The target was an ERCC4 domain-containing protein from the archaeon Staphylothermus marinus, possibly a single domain of it. Its binding site spanned strands near the N-terminus, neighboring helices and several loops.

Target sequence: MGFCDYIVSVDEYFVGVERKTPSDFANSVIDNRVFNQAYMLSIIFPRSYILIEGFMFEAQAFSNFPRRAYIGALVSLSLKTAPHGQRGSVSIISVETKSDVITFLELLNKQLEEKDFTNL

The starting binder, a nanobody: QVQLQESGGGLVQAGDSLRLSCTTSGSLSSLIFMGWFRQAPGEEREFGASIFSNGRIEYADSVKGRFTISRDNAKNTVYLQMNSLKAEDTAVYYCAAFTPGAKNKYSPQSYWGQGTQVTVSS

Structure prediction before any mutation:
Amino acid sequence: MGFCDYIVSVDEYFVGVERKTPSDFANSVIDNRVFNQAYMLSIIFPRSYILIEGFMFEAQAFSNFPRRAYIGALVSLSLKTAPHGQRGSVSIISVETKSDVITFLELLNKQLEEKDFTNL
Amino acid sequence: QVQLQESGGGLVQAGDSLRLSCTTSGSLSSLIFMGWFRQAPGEEREFGASIFSNGRIEYADSVKGRFTISRDNAKNTVYLQMNSLKAEDTAVYYCAAFTPGAKNKYSPQSYWGQGTQVTVSS
Repeated sequence: MGFCDYIVSVDEYFVGVERKTPSDFANSVIDNRVFNQAYMLSIIFPRSYILIEGFMFEAQAFSNFPRRAYIGALVSLSLKTAPHGQRGSVSIISVETKSDVITFLELLNKQLEEKDFTNL
Repeated sequence: QVQLQESGGGLVQAGDSLRLSCTTSGSLSSLIFMGWFRQAPGEEREFGASIFSNGRIEYADSVKGRFTISRDNAKNTVYLQMNSLKAEDTAVYYCAAFTPGAKNKYSPQSYWGQGTQVTVSS
């Protein structure tokens, strides 16, 4: 699948969503794939998400990826993907289960329809 | 199912222009997105340019100002006009399209062409 797993569209406003497991996130930090993906999302979409499905301990358990490195990657990614100039936003969000991924998409769609995305 | 066919690749000199075409088997109006990606040997596939169904156009920084994406709905074709070509533009260029998913409206169905080689010699 190209550059994102989901697209949410309301009134021809397109939001991209890339799903990752914690292990895939960790591996994509190691090979810099996640940073390249975030950059591409920020160019293509006015708003996008990297959605991590699962728990941080899974990256340590299944990818031998230290907790500190995982948190450091989240911090680094969030600083680099904050809105700046001409680029779209890329938010990093974690949910626990595949069912939560669907709930996220449904609520995102609903809130976009209600135009509940103005800046705070 | 959407089929994509790229054409227009070839060998050119630095500074030259080249126009790529991507023809779809279905109507462009049924697509969320069409775009061009490229991949040099040993590198990741990278974004080049895109056009959404609402007409929004985006370019990667490396090609902005030199490449122009456009579409002709009557011919079901998307074009990439590449001007001022550089050696670093050498890559296989892929056309991609996304449609709404049949079972899950959030999961787009993606389609990719076979790619067309662009080689820019110094």

Numbering is sequential along each chain, with no antibody scheme. Every structure and binding outcome here was computed, not measured in a laboratory. In each round, a script made one or two replacements in the template, the best design up to that point.

## Round 1: E58M

The short version for E58M: likely worse binding. In CDR2, E58 had rested against the target's helical I43. Methionine might seem a natural partner for isoleucine, yet the variant could not be placed confidently on the target, so contacts offered no explanation. E58 stayed.

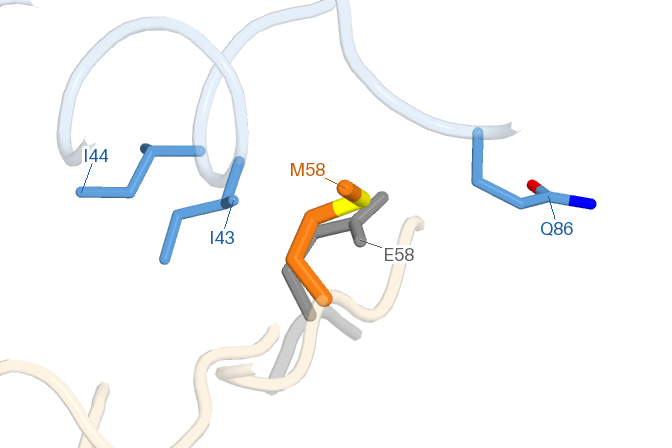
E58M near the target's I43, I44 and Q86, with the old side chain gray, the new one orange and target residues blue. These views use one predicted model apiece and draw its polar contacts as dashes; the text goes by what most predictions agree on, which may be fewer bonds.

## Round 2: Y106T

The Y106T variant's predicted grip was far looser than before. In CDR3, Y106 had lain against the target's Y6, V8, L105, E106 and N109, bridging a strand and a helix, while forming a backbone-to-backbone hydrogen bond with I7. With the much smaller threonine, no reliable binding arrangement emerged, suggesting that the starting design leaned on that broad contact. Tyrosine stayed.

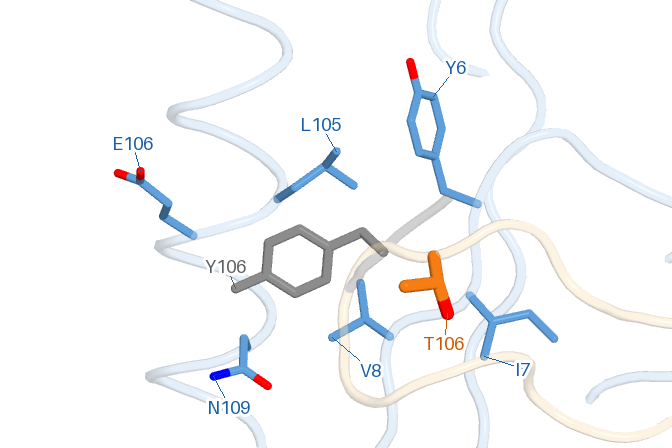
Y106T with the target's Y6, I7, V8, L105, E106 and N109.

## Round 3: P100Y and S107A

With P100Y and S107A, both in CDR3, computed binding was stronger than the template's. P100 had made no consistent contact, whereas tyrosine grazed the target's S9 and F14. S107 had only brushed the target's D5 and Y6, but alanine settled against Y6, a plausible fit of methyl group to aromatic ring. Either replacement could have helped, and both entered the template.

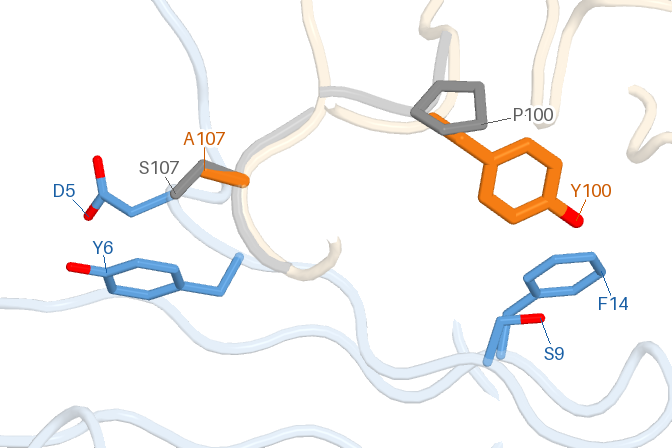
P100Y and S107A with the target's D5, Y6, S9 and F14.

## Round 4: P108V

The short version for P108V: likely better binding. In CDR3, proline had touched the target's Y6 and I7. Valine kept both contacts and added D5, including a hydrogen bond between backbones. Proline lacks a backbone NH, so replacing it probably let the loop pair more fully with the target's strand.

The binder's Y100 also now packed against the target's I7 and hydrogen-bonded to its backbone, although framework D61 lost a hydrogen bond to the target's Y39. V108 was carried forward.

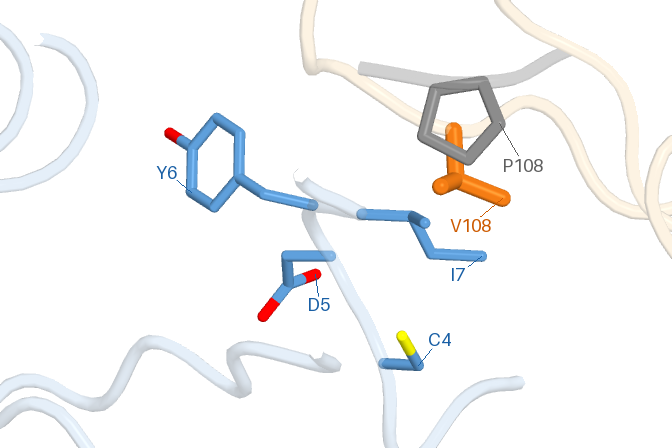
P108V with the target's C4, D5, Y6 and I7.

## Round 5: I32V and Y106R

The modelled grip of the I32V and Y106R variant was much looser than before, and its position on the target was uncertain. In CDR1, I32 had contacted the target's I7 and F14. Valine shortened that reach, while arginine brought charge to Y106's partly hydrophobic patch. Either might have hurt, and neither was kept.

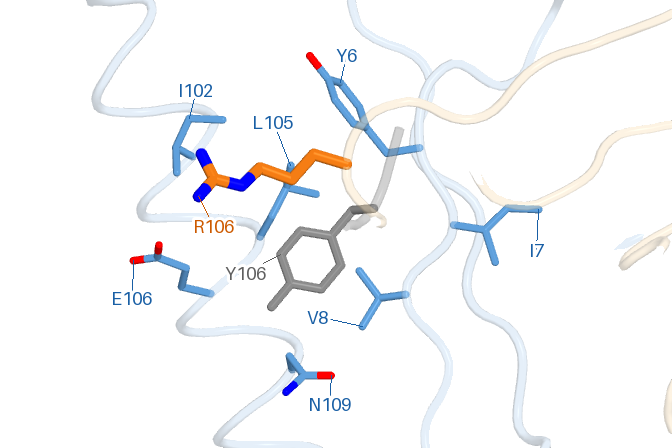
Y106R, with the variant overlaid on the earlier design's pose, near the target's Y6, V8, L105 and E106.

## Round 6: Y106F

For Y106F, predicted binding was about on par with the template's. Phenylalanine preserved the same packing and the backbone bond to the target's I7, so tyrosine's hydroxyl appeared dispensable. The template kept Y106.

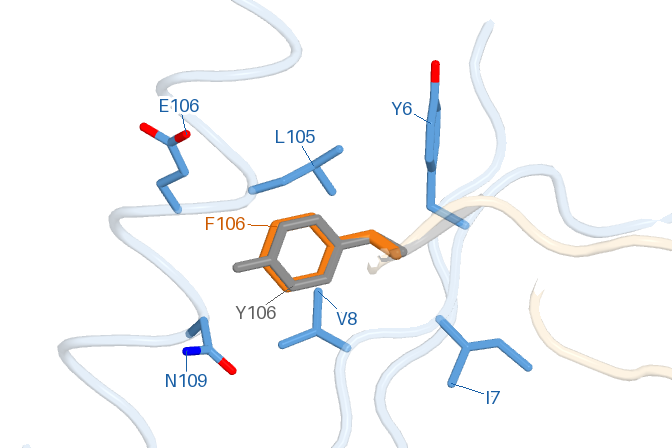
Y106F with the target's Y6, I7, V8, L105, E106 and N109.

## Round 7: E58I and Y100E

The short version for E58I with Y100E: likely worse binding. Isoleucine touched the target's I43 just as E58 had, but glutamate at 100 lost both of tyrosine's interactions with the target's I7. The binder also lost D61's salt bridge to the target's R87 and V108's contact with Y6. A charge beside hydrophobic I7 was a plausible culprit, though it was not tested alone. Both replacements were dropped.

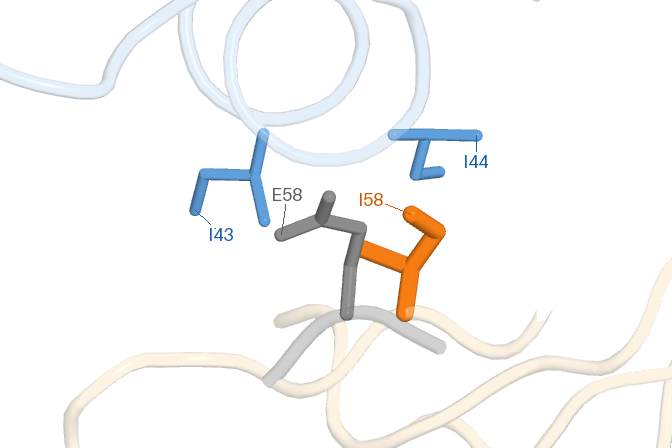
E58I with the target's I43 and I44.

## Round 8: S110G

The S110G variant's expected grip was hardly tighter or looser than before. Serine and glycine alike only skimmed the target's M1, suggesting that this CDR3 side chain contributed little. S110 remained.

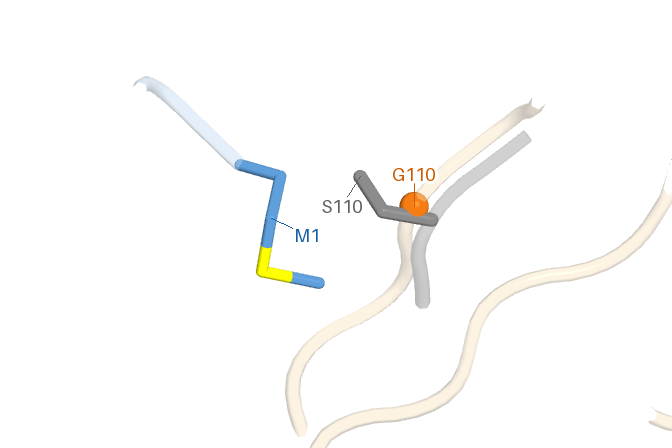
S110G with the target's M1.

## Round 9: F33P and Y100Q

With F33P and Y100Q, computed binding was weaker than the template's. In CDR1, F33 had been touching the target's I44, while proline met F3 instead. Glutamine preserved the hydrogen bond to the target's I7 backbone but lacked tyrosine's packing there.

Elsewhere, the binder's F47, E58 and D61 gained contacts with the target's F3, I44 and Y39, respectively. Losing the ring at 100 or constraining CDR1 with proline may have outweighed those gains. Neither replacement was adopted.

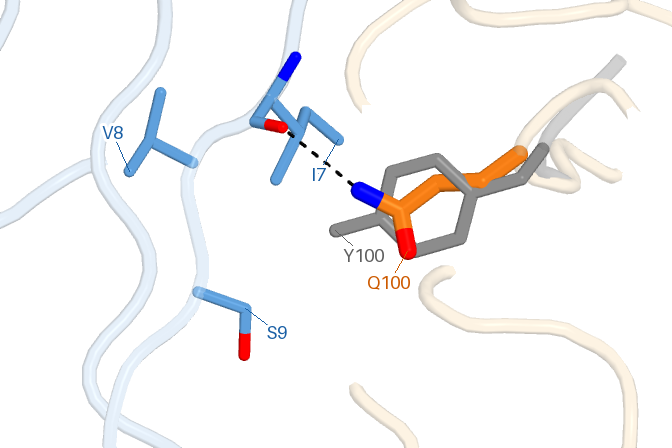
Y100Q with the target's I7, V8 and S9.

## Round 10: Y106T

The short version for Y106T on this template: likely no real change. Threonine gave up the target's E106 and N109 but retained Y6, V8, L105 and the backbone bond to I7. The same replacement had been very costly in round 2, so the intervening CDR3 changes had perhaps secured the loop enough to tolerate it. Y106 stayed.

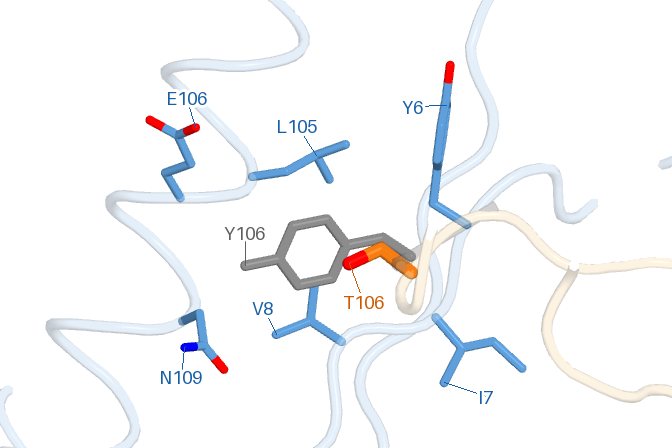
Y106T with the target's Y6, I7, V8, L105, E106 and N109.

## Round 11: Y106E

The Y106E variant's predicted grip was looser than before. Glutamate retained only the target's L105 and N109 and lost the backbone bond to I7. The binder's Y100 traded its I7 contacts for a hydrogen bond to the target's S9, and E58 left the target's I43. Since threonine had been tolerated on this template, charge seemed a likelier problem than size, especially near the target's own E106. The template was unchanged.

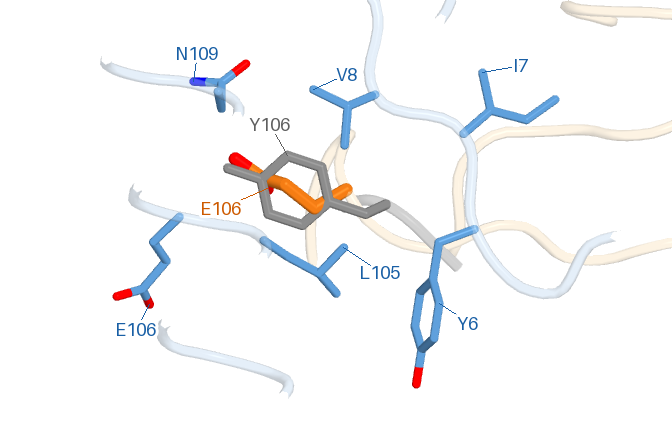
Y106E with the target's Y6, I7, V8, L105, E106 and N109.

## Round 12: Y106E and A107K

Combining Y106E with A107K gave weaker modelled binding than the template's. Lysine lay against the target's Y6 as alanine had, but glutamate lost tyrosine's interactions apart from a faint touch on Y6. The neighboring positive charge evidently did not rescue it, and both were discarded.

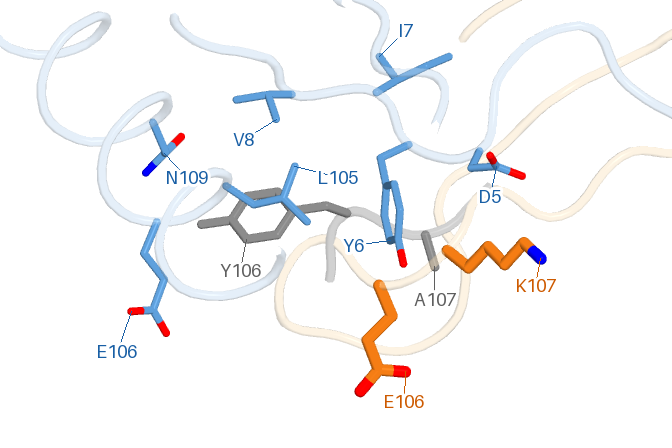
Y106E and A107K with the target's D5, Y6, I7, V8, L105, E106 and N109.

## Round 13: F33L

The short version for F33L: likely better binding. Leucine packed against the target's F3, whereas phenylalanine had been contacting I44. The binder's E58 gained I44 and D61 formed hydrogen bonds with the target's Y39, while N54 lost contact with the target's F14.

A smaller hydrophobic side chain may have let the surfaces settle together. Similar contacts had appeared with proline in round 9, however, so they alone did not guarantee a gain. L33 joined the template.

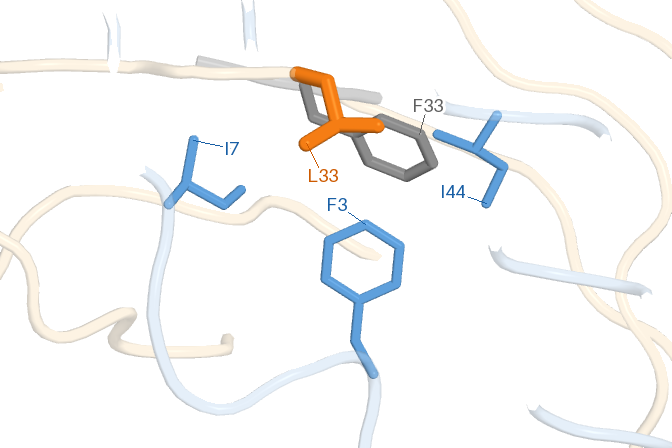
F33L with the target's F3, I7 and I44.

## Round 14: Y100L and V108P

The computed grip of the Y100L and V108P variant was far looser than before. Leucine only brushed the target's I7 and S9, and its side chain could not supply tyrosine's hydrogen bond. Proline kept the target's Y6 and I7 but lost D5 and its backbone bond. The binder's A107 also left Y6, although D61 gained packing against the target's Y39. Weakening two holds on the same strand probably explained the drop. Neither replacement was retained.

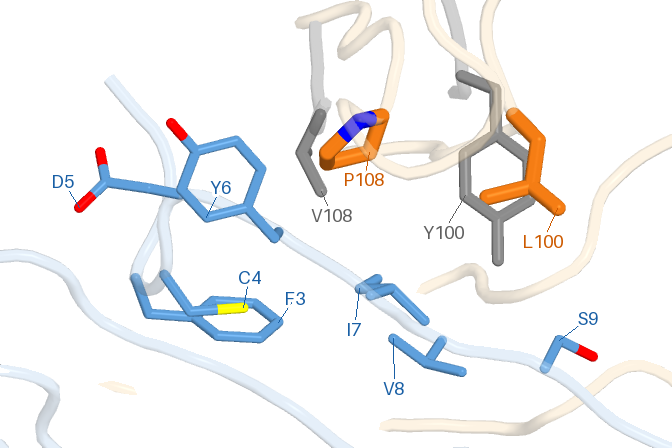
Y100L and V108P with the target's D5, Y6, I7 and S9.

## Round 15: L33K and F52L

With L33K and F52L, predicted binding was far weaker than the template's, and no dependable placement was found. Lysine put a charge where leucine had met the target's F3. In CDR2, leucine removed a ring that had nestled among the target's F14, I44 and F45. Either could have disrupted hydrophobic packing, and both were set aside.

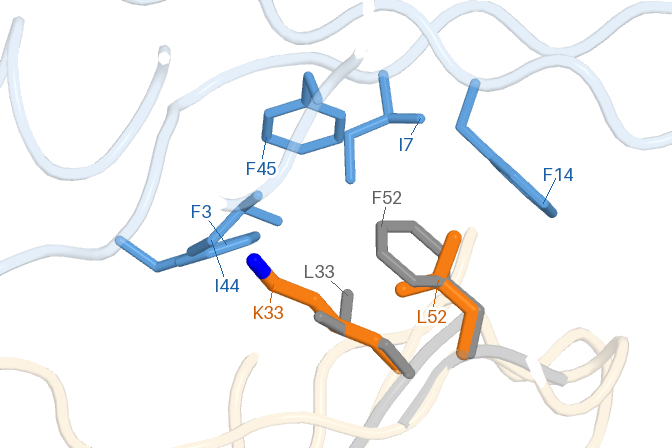
L33K and F52L, with the variant overlaid on the earlier design's pose, near the target's F3, F14, I44 and F45.

## What the target wants

The best design came from round 13 and carried F33L, P100Y, S107A and P108V. Its interface was modelled confidently, and its predicted binding was far better than the starting design's.

Final sequence: QVQLQESGGGLVQAGDSLRLSCTTSGSLSSLILMGWFRQAPGEEREFGASIFSNGRIEYADSVKGRFTISRDNAKNTVYLQMNSLKAEDTAVYYCAAFTYGAKNKYAVQSYWGQGTQVTVSS

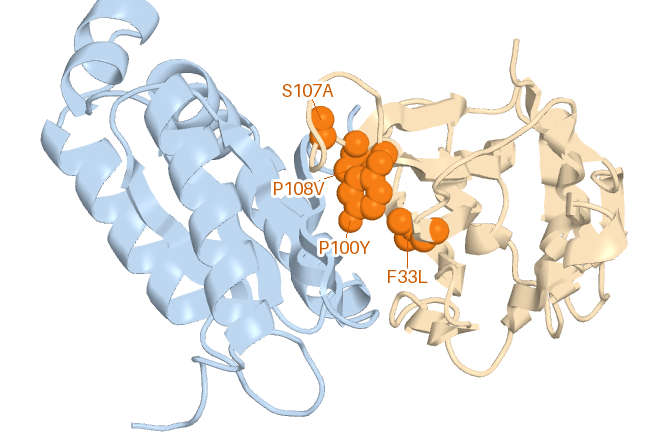
The final complex, with the target pale blue, the binder pale orange and side chains that differ from the start as orange spheres.

The predictions favored a CDR3 fitted closely to the target's strand from D5 to V8. That meant valine over proline at binder position 108, allowing backbone pairing, and tyrosine at 100 for both packing and hydrogen bonding, accompanied by alanine at 107. Position 106 suited an uncharged residue: tyrosine or phenylalanine, or threonine once the rest of the loop had improved.

Beyond CDR3, they favored leucine at 33 against the target's F3. The binder's I32, F47 and F52 covered the hydrophobic surface around the target's F14, M40 and I44, while D61 engaged its Y39 and R87, though none of these was varied alone.

The predictions argued against charge at binder position 106, proline at 108 and methionine at 58. More tentatively, because the evidence came from paired replacements, they discouraged charge at 33 and the loss of the aromatic rings at 52 and 100.